# Antibody swaps against a GcrA-like protein

How does an antibody hold a surface where rings, charges and polar backbone lie side by side? This site on the bacterial global cell cycle regulator GcrA-like protein mixes aromatic residues and prolines with glycine, histidine and glutamate, so a binder must cover greasy patches without stranding polar groups. All structures and binding effects here are computed predictions, not laboratory measurements.

Target: MKWTDRAVETLRMLWLEGVPARKIGQRLGGISRNAVIGKAHRLGLSKQNDPSKSEPSPKFVGTADLTDRMCRWPFGHPGEPEFRFCGKQRIAGRPYCAEHCALAYRGRSEEAA

Starting antibody Fv: VH: QVQLVQSGAEVKKPGASVKVSCKAFGYTFTDSYIHWVRQAPGQGLEWVGWINPKSGRTRYAQKFQGRVTMTRDTSISTAYMELSRLRSDDTAVYYCARFNPPYNLNGLDYWGQGTMVTVSS VL: DIQMTQSPSSVSASVGDRVTIACQASQSVTVLLNWYQQRPGKAPQLLIYKFFILQSGVPSRFSGSGSGTDFTLTINSLQPEDFATYYCQQDLGYPATFGGGTKLEIK

Structure prediction before any mutation:
Amino acid sequence: MKWTDRAVETLRMLWLEGVPARKIGQRLGGISRNAVIGKAHRLGLSKQNDPSKSEPSPKFVGTADLTDRMCRWPFGHPGEPEFRFCGKQRIAGRPYCAEHCALAYRGRSEEAA
Amino acid sequence: QVQLVQSGAEVKKPGASVKVSCKAFGYTFTDSYIHWVRQAPGQGLEWVGWINPKSGRTRYAQKFQGRVTMTRDTSISTAYMELSRLRSDDTAVYYCARFNPPYNLNGLDYWGQGTMVTVSS
Amino acid sequence: DIQMTQSPSSVSASVGDRVTIACQASQSVTVLLNWYQQRPGKAPQLLIYKFFILQSGVPSRFSGSGSGTDFTLTINSLQPEDFATYYCQQDLGYPATFGGGTKLEIK
């Protein structure tokens, strides 16, 4: 199995969003759950969304429960039952938590502007 | 790479129906939503509705409820919008567009070329 | 329905100018505000999603800002290819709704 740069970027993004390893593998064209977990370990992502660890997951929140201090990163499609926001504490002056700010500003760091 | 290709222009009389197709290329069709948006000549964009190709679940704007039906055929990666009981004010370009939530993308990131539907007596 | 009020309806500006387009929602849409560019005879193209994140390939002279109900698209150093109509869109509420559009004419 060969991990292209595009496949690695896809894995990183989905892993950080909490997508289960099995579903990540399906999205990458049928790569096994164990192959996804193994690659995530080699990328240093294994401490996040590791299914073998009993870590508390962030509580996702609905629109009505969203406060001014919460990360507003959305998950799913608006109008579907599973639509939620991240809900972690946001960085002051930003609409997102640290993790989602890193995703939102990824392209800007490459511009050196 | 990602592309949405729509069926050709249609001319219809009032009271008829039209069915517009939208074929998806370059991505897994069931991983994203298809929205339909129309634009009357010289006017702005108007949302018609969406379909989840995985489940077949749909949502329609109130204005079109009862006249629009959105379907899909996952075996050929194609979404359909059918509008019935056409009126002259249904004359518009009809677009399909993709909403892709798995990559934390929002908005309609890829659009079809549009299908002109003309309703005239 | 969440009403999207876009202003101005049209603007004339010169190449190199800074142009600001406003969009106001009738109720909070949180961050679910997108901006589209439509050149004459073409399908719309996504410029900005989640009110300030530039779509891949969009020039850095475009920027978005705002909060909750009040949003702004800014074009710094206007170029001839920016001659188009711009739409805001909220996609939090049902139905999803667009602003009325702002036609940018370059003098």

H: and L: mark the antibody's heavy and light chains, each numbered sequentially; target residues have no prefix. Each design is built from and compared with the incumbent, the best so far.

## H:N104G

Problem: H:N104, in CDR-H3, rests against E17. Does a swap to glycine make the association less stable?

Solution: No, predicted stability is about the same. Glycine only grazes R27, so the asparagine's contact with E17 seems to be worth little. The start remains the incumbent.

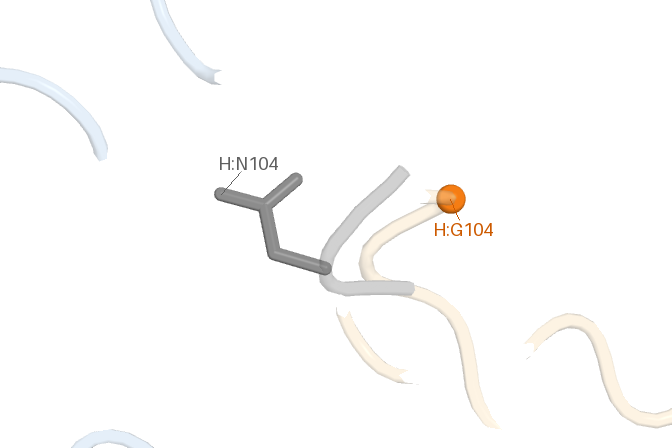
H:N104G, with the old binder overlaid on the new pose and no target residue near enough to draw; close-ups show old side chains gray, new ones orange and target residues blue. Dashes in these pictures mark polar contacts in a single prediction; some don't hold up in repeat predictions, and the text doesn't count them.

## L:L92W

Problem: L:L92, in CDR-L3, lies against F83. How does tryptophan look for binding?

Solution: Unremarkable, with predicted binding unchanged. The indole meets T63 and F85, while the L:K50 backbone gains a hydrogen bond to Y96 and L:L54 reaches R108. These contacts may merely replace the one given up. Leucine stays.

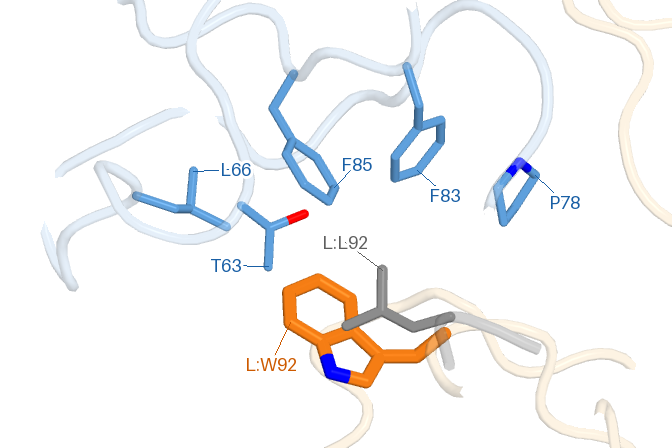
L:L92W with target residues T63, L66, P78, F83 and F85.

## H:F99Y

Problem: H:F99, in CDR-H3, sits against H77 and P78. Does tyrosine render the binder less effective?

Solution: No; it is predicted to be equally effective. The ring keeps H77 but not P78, and H:P101 now also touches H77. The added hydroxyl finds no evident partner, and the swap is dropped.

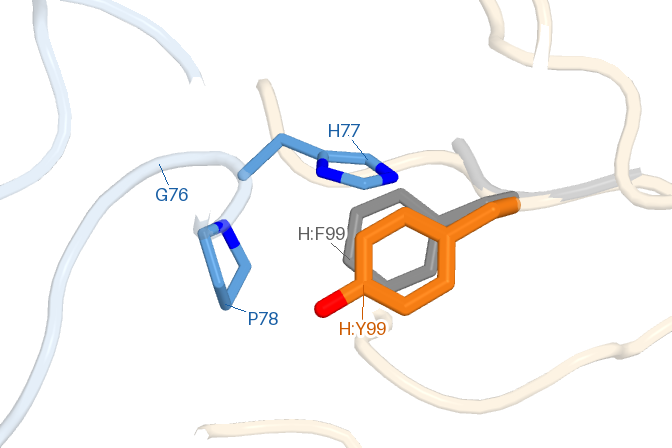
H:F99Y beside G76, H77 and P78, with the old binder overlaid.

## L:L92F

Problem: Would replacing L:L92, which contacts F83, with phenylalanine make the binder better?

Solution: Probably not; modelled binding looks unchanged. Like tryptophan, phenylalanine shifts to T63 and F85, and elsewhere H:L105 meets W73. This position seems to accept several hydrophobic shapes without rewarding extra size. Leucine is kept.

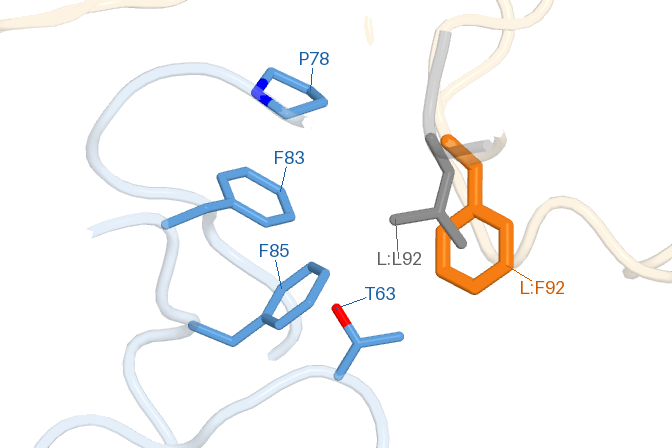
L:L92F with T63, P78, F83 and F85.

## H:Y103L and H:N106Y

Problem: In CDR-H3, H:Y103 only brushes M13 and E17, and H:N106 has no lasting target contact. Do leucine and tyrosine, respectively, make the association less stable?

Solution: No, it is predicted to become more stable. H:L103 settles against L14, while H:Y106 lies along P74, F75 and G76 and hydrogen-bonds to the backbone of F75 and G76. H:N104 also gains a hydrogen bond to the P74 backbone, and H:P101 reaches H77.

Tyrosine plausibly suits this loop because it offers both a flat ring and a polar tip, although this design cannot separate the two swaps. Both enter the incumbent.

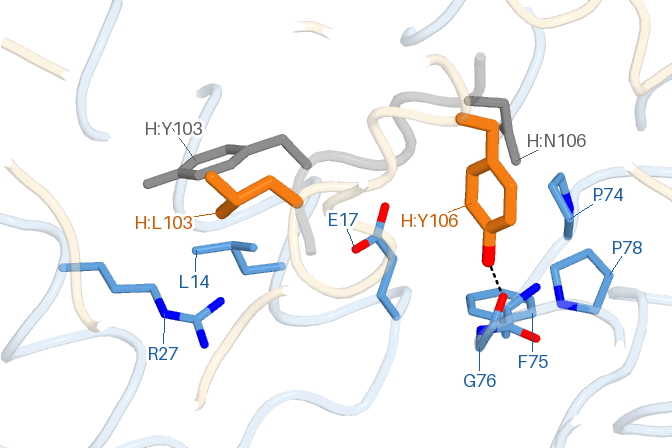
H:Y103L and H:N106Y with L14, E17, R27, P74, F75, G76 and P78.

## L:D91I

Problem: L:D91, in CDR-L3, makes only glancing contact with P78. How does isoleucine look for binding?

Solution: Promising: predicted binding improves. Isoleucine touches P78 just as lightly, so the contacts do not explain the gain. Removing a carboxylate near the interface may lower the cost of shedding water. The swap is carried forward.

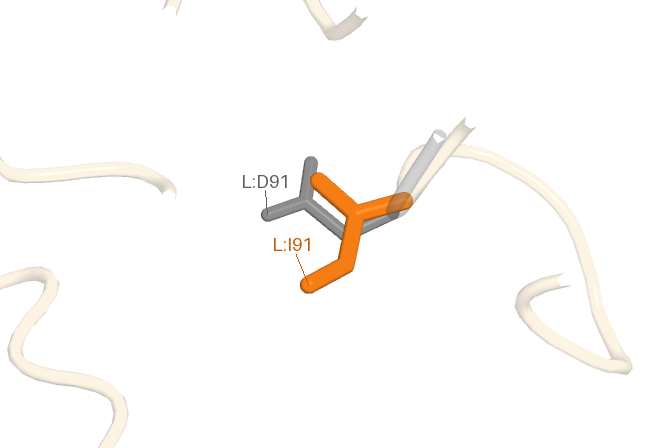
L:D91I, with no target residue near enough to draw.

## H:N104V

Problem: H:N104 now leans on W73 and hydrogen-bonds to the P74 backbone. Does valine render the binder less effective?

Solution: Yes, it is predicted to be less effective. Valine touches M13 instead, and its side chain cannot form hydrogen bonds, which probably explains the loss. Glycine is tolerated in the starting design, but there the bond to P74 is absent. Asparagine stays.

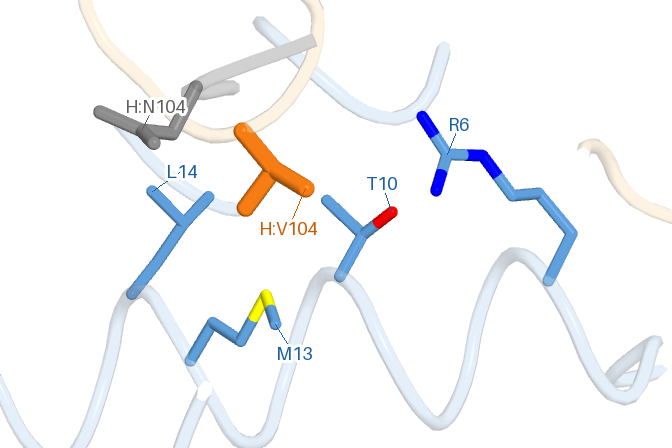
H:N104V with R6, T10, M13 and L14, the old binder overlaid.

## H:Y106D

Problem: In the incumbent, H:Y106 covers P74 and G76 and hydrogen-bonds to the G76 backbone. Would aspartate make the binder better?

Solution: Probably not; computed binding looks worse. Aspartate only skims P74 and G76. The hydrogen bonds from H:N104 to the P74 backbone and from H:R59 to the G79 backbone disappear, as does the contact of H:P101 with H77. H:N104 bonds to E17 instead and L:I53 meets W73 and A104, without making up the difference. A short, charged side chain apparently cannot replace the ring, so tyrosine stays.

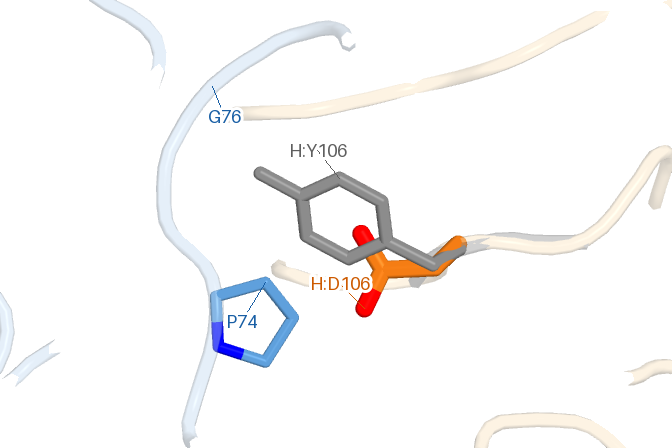
H:Y106D beside P74 and G76, with the old binder overlaid.

## H:Y33N and H:Y106W

Problem: H:Y33, in CDR-H1, presses against H77 and E80 and hydrogen-bonds to E80. H:Y106 lies over P74 and G76, bonding to the latter's backbone. Do asparagine and tryptophan, respectively, make the association less stable?

Solution: Yes, it is predicted to become far less stable. The antibody cannot be placed reliably, so its new contacts are unknown. Asparagine may be too short to reach E80, and tryptophan too bulky for the loop, but neither can be blamed alone. Both tyrosines stay.

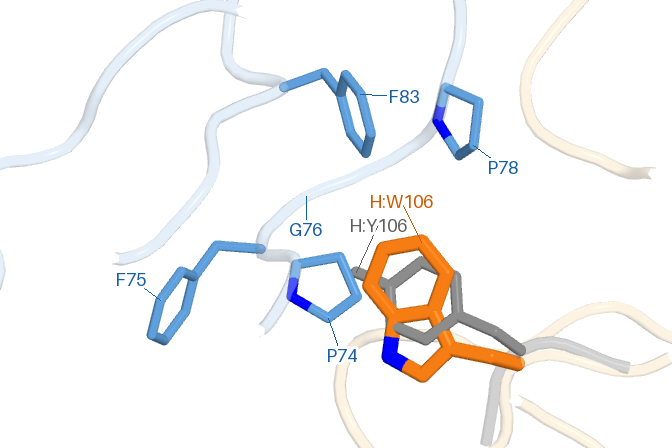
H:Y106W with P74, F75, G76, P78 and F83.

## L:F52D

Problem: L:F52, in CDR-L2, starts out against Y96, A104 and Y105, but in the incumbent it rests on R108. How does aspartate look for binding?

Solution: Promising: modelled binding improves. Aspartate touches and hydrogen-bonds to Y105, its backbone bonds to R108, and neighbouring L:I53 gains contact with A104. A small acidic group probably suits this polar, positively charged edge better than a phenyl ring does. The swap joins the incumbent.

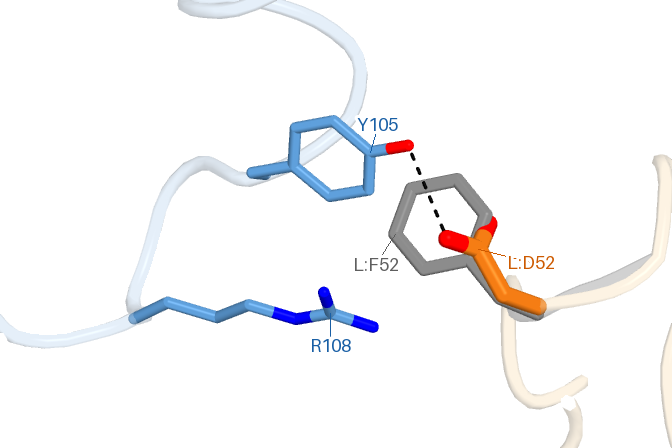
L:F52D beside Y105 and R108, with the old binder overlaid.

## H:D31E

Problem: H:D31, in CDR-H1, forms a salt bridge with R6. Does the longer glutamate render the binder less effective?

Solution: No; it is expected to be equally effective. Glutamate makes no persistent target contact, suggesting that the bridge adds little, as is common where water competes for charges. Aspartate is kept.

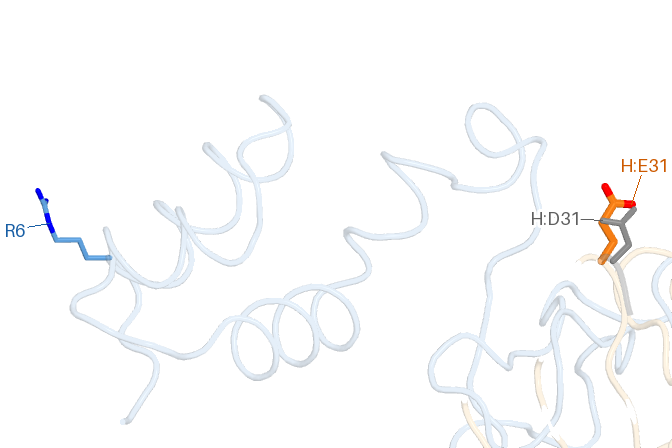
H:D31E with target residue R6.

## H:P102D and H:L103Y

Problem: In CDR-H3, H:P102 grazes M13, and H:L103 now lies against E9 and T10. Would aspartate at the first and a return to tyrosine at the second make the binder better?

Solution: Probably not; predicted binding looks unchanged. H:D102 finds no regular partner, H:Y103 just brushes R27, and H:Y106 picks up P78. Giving up leucine without a net cost hints that H:N106Y drives the earlier paired gain, though the two swaps here could offset each other. Neither is kept.

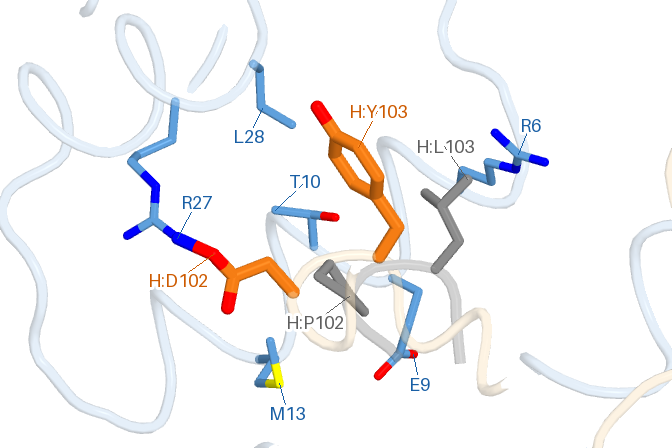
H:P102D and H:L103Y with R6, E9, T10, M13, R27 and L28.

## H:P101T

Problem: H:P101, in CDR-H3, nestles against G76 and H77. Does threonine make the association less stable?

Solution: No, computed stability is about the same. Threonine scarcely reaches either residue, and the hydrogen bonds from H:H35 to H77 and from H:N52 to E80 are lost. However, H:Y106 and L:Y94 both meet P78, and L:Y94 bonds to its backbone. The gains may balance the losses. Proline stays.

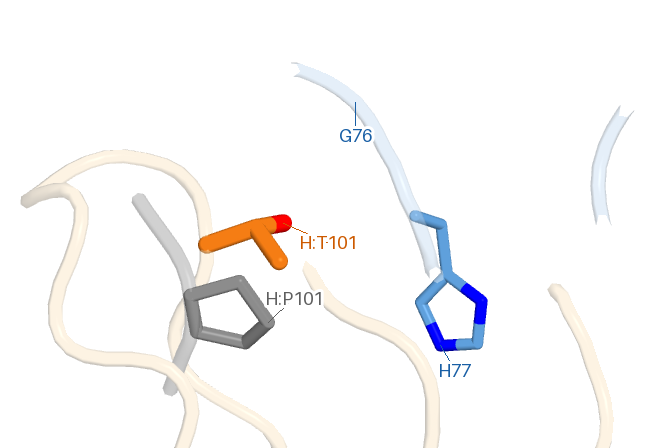
H:P101T beside G76 and H77.

## H:H35E

Problem: H:H35, in CDR-H1, hydrogen-bonds to H77. How does glutamate look for binding?

Solution: Unremarkable, with no predicted change. Glutamate preserves the bond, L:Y94 also touches and bonds to H77, and H:Y106 reaches P78. Either polar side chain seems able to partner the target's histidine. The incumbent stands.

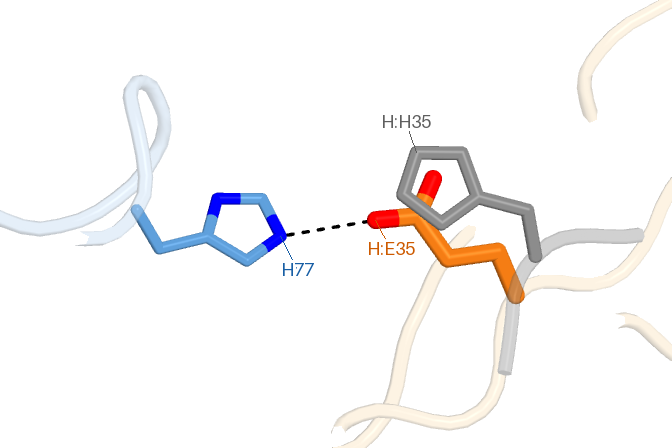
H:H35E with target residue H77.

## H:P102S

Problem: H:P102 has only a faint contact with M13. Does serine render the binder less effective?

Solution: No; it is modelled as equally effective. Serine makes no sustained target contact, while H:Y106 again meets P78. Proline's rigid ring appears dispensable here, but the swap brings no gain and is set aside.

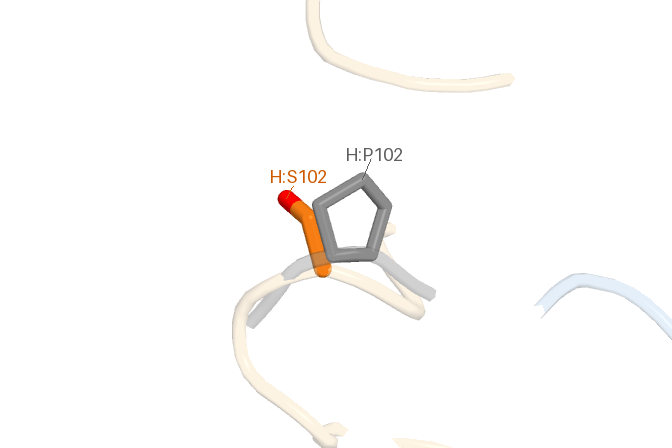
H:P102S, with no target residue near enough to draw.

## H:Y103L, H:N106Y, L:D91I and L:F52D together

The best design carries these four swaps. It is predicted to bind far better than the start, and its interface is modelled with confidence.

Final Fv: VH: QVQLVQSGAEVKKPGASVKVSCKAFGYTFTDSYIHWVRQAPGQGLEWVGWINPKSGRTRYAQKFQGRVTMTRDTSISTAYMELSRLRSDDTAVYYCARFNPPLNLYGLDYWGQGTMVTVSS VL: DIQMTQSPSSVSASVGDRVTIACQASQSVTVLLNWYQQRPGKAPQLLIYKFDILQSGVPSRFSGSGSGTDFTLTINSLQPEDFATYYCQQILGYPATFGGGTKLEIK

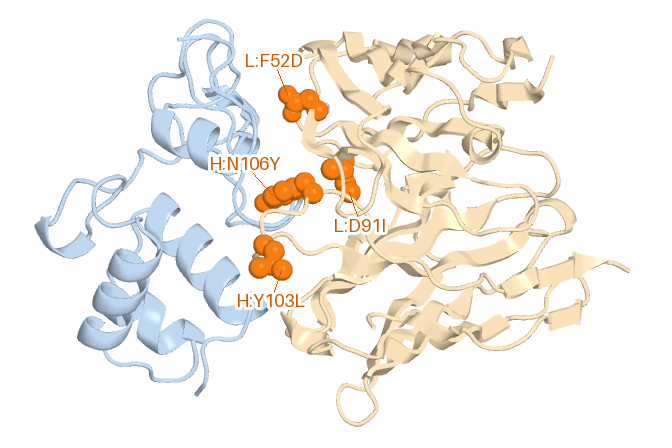
The whole final complex, with the target pale blue, the binder pale orange and side chains that differ from the start as orange spheres.

## What does this target want from a binder?

The predictions favor rings and hydrogen-bonding groups along the target loop from W73 to E80. Tyrosine at H:106 and asparagine at H:104 engage its backbone. H:Y33, H:W50 and H:F99 surround H77, while H:Y33, H:N52 and H:R57 give E80 polar partners, although not all of these are tested individually.

On the light chain, the predictions favor isoleucine over aspartate at L:91, near P78, but aspartate over phenylalanine at L:52, beside Y105 and R108. The value of a charge thus appears to depend on its surroundings. L:V31, L:L32 and L:L92 add hydrophobic contact, with no predicted benefit from a larger side chain at L:92. Positions H:31, H:35, H:99, H:101 and H:102 tolerate the swaps tried.

The changes to avoid, as modelled, are valine at H:104 once the bond to P74 is present, aspartate at H:106, and H:Y33N combined with H:Y106W.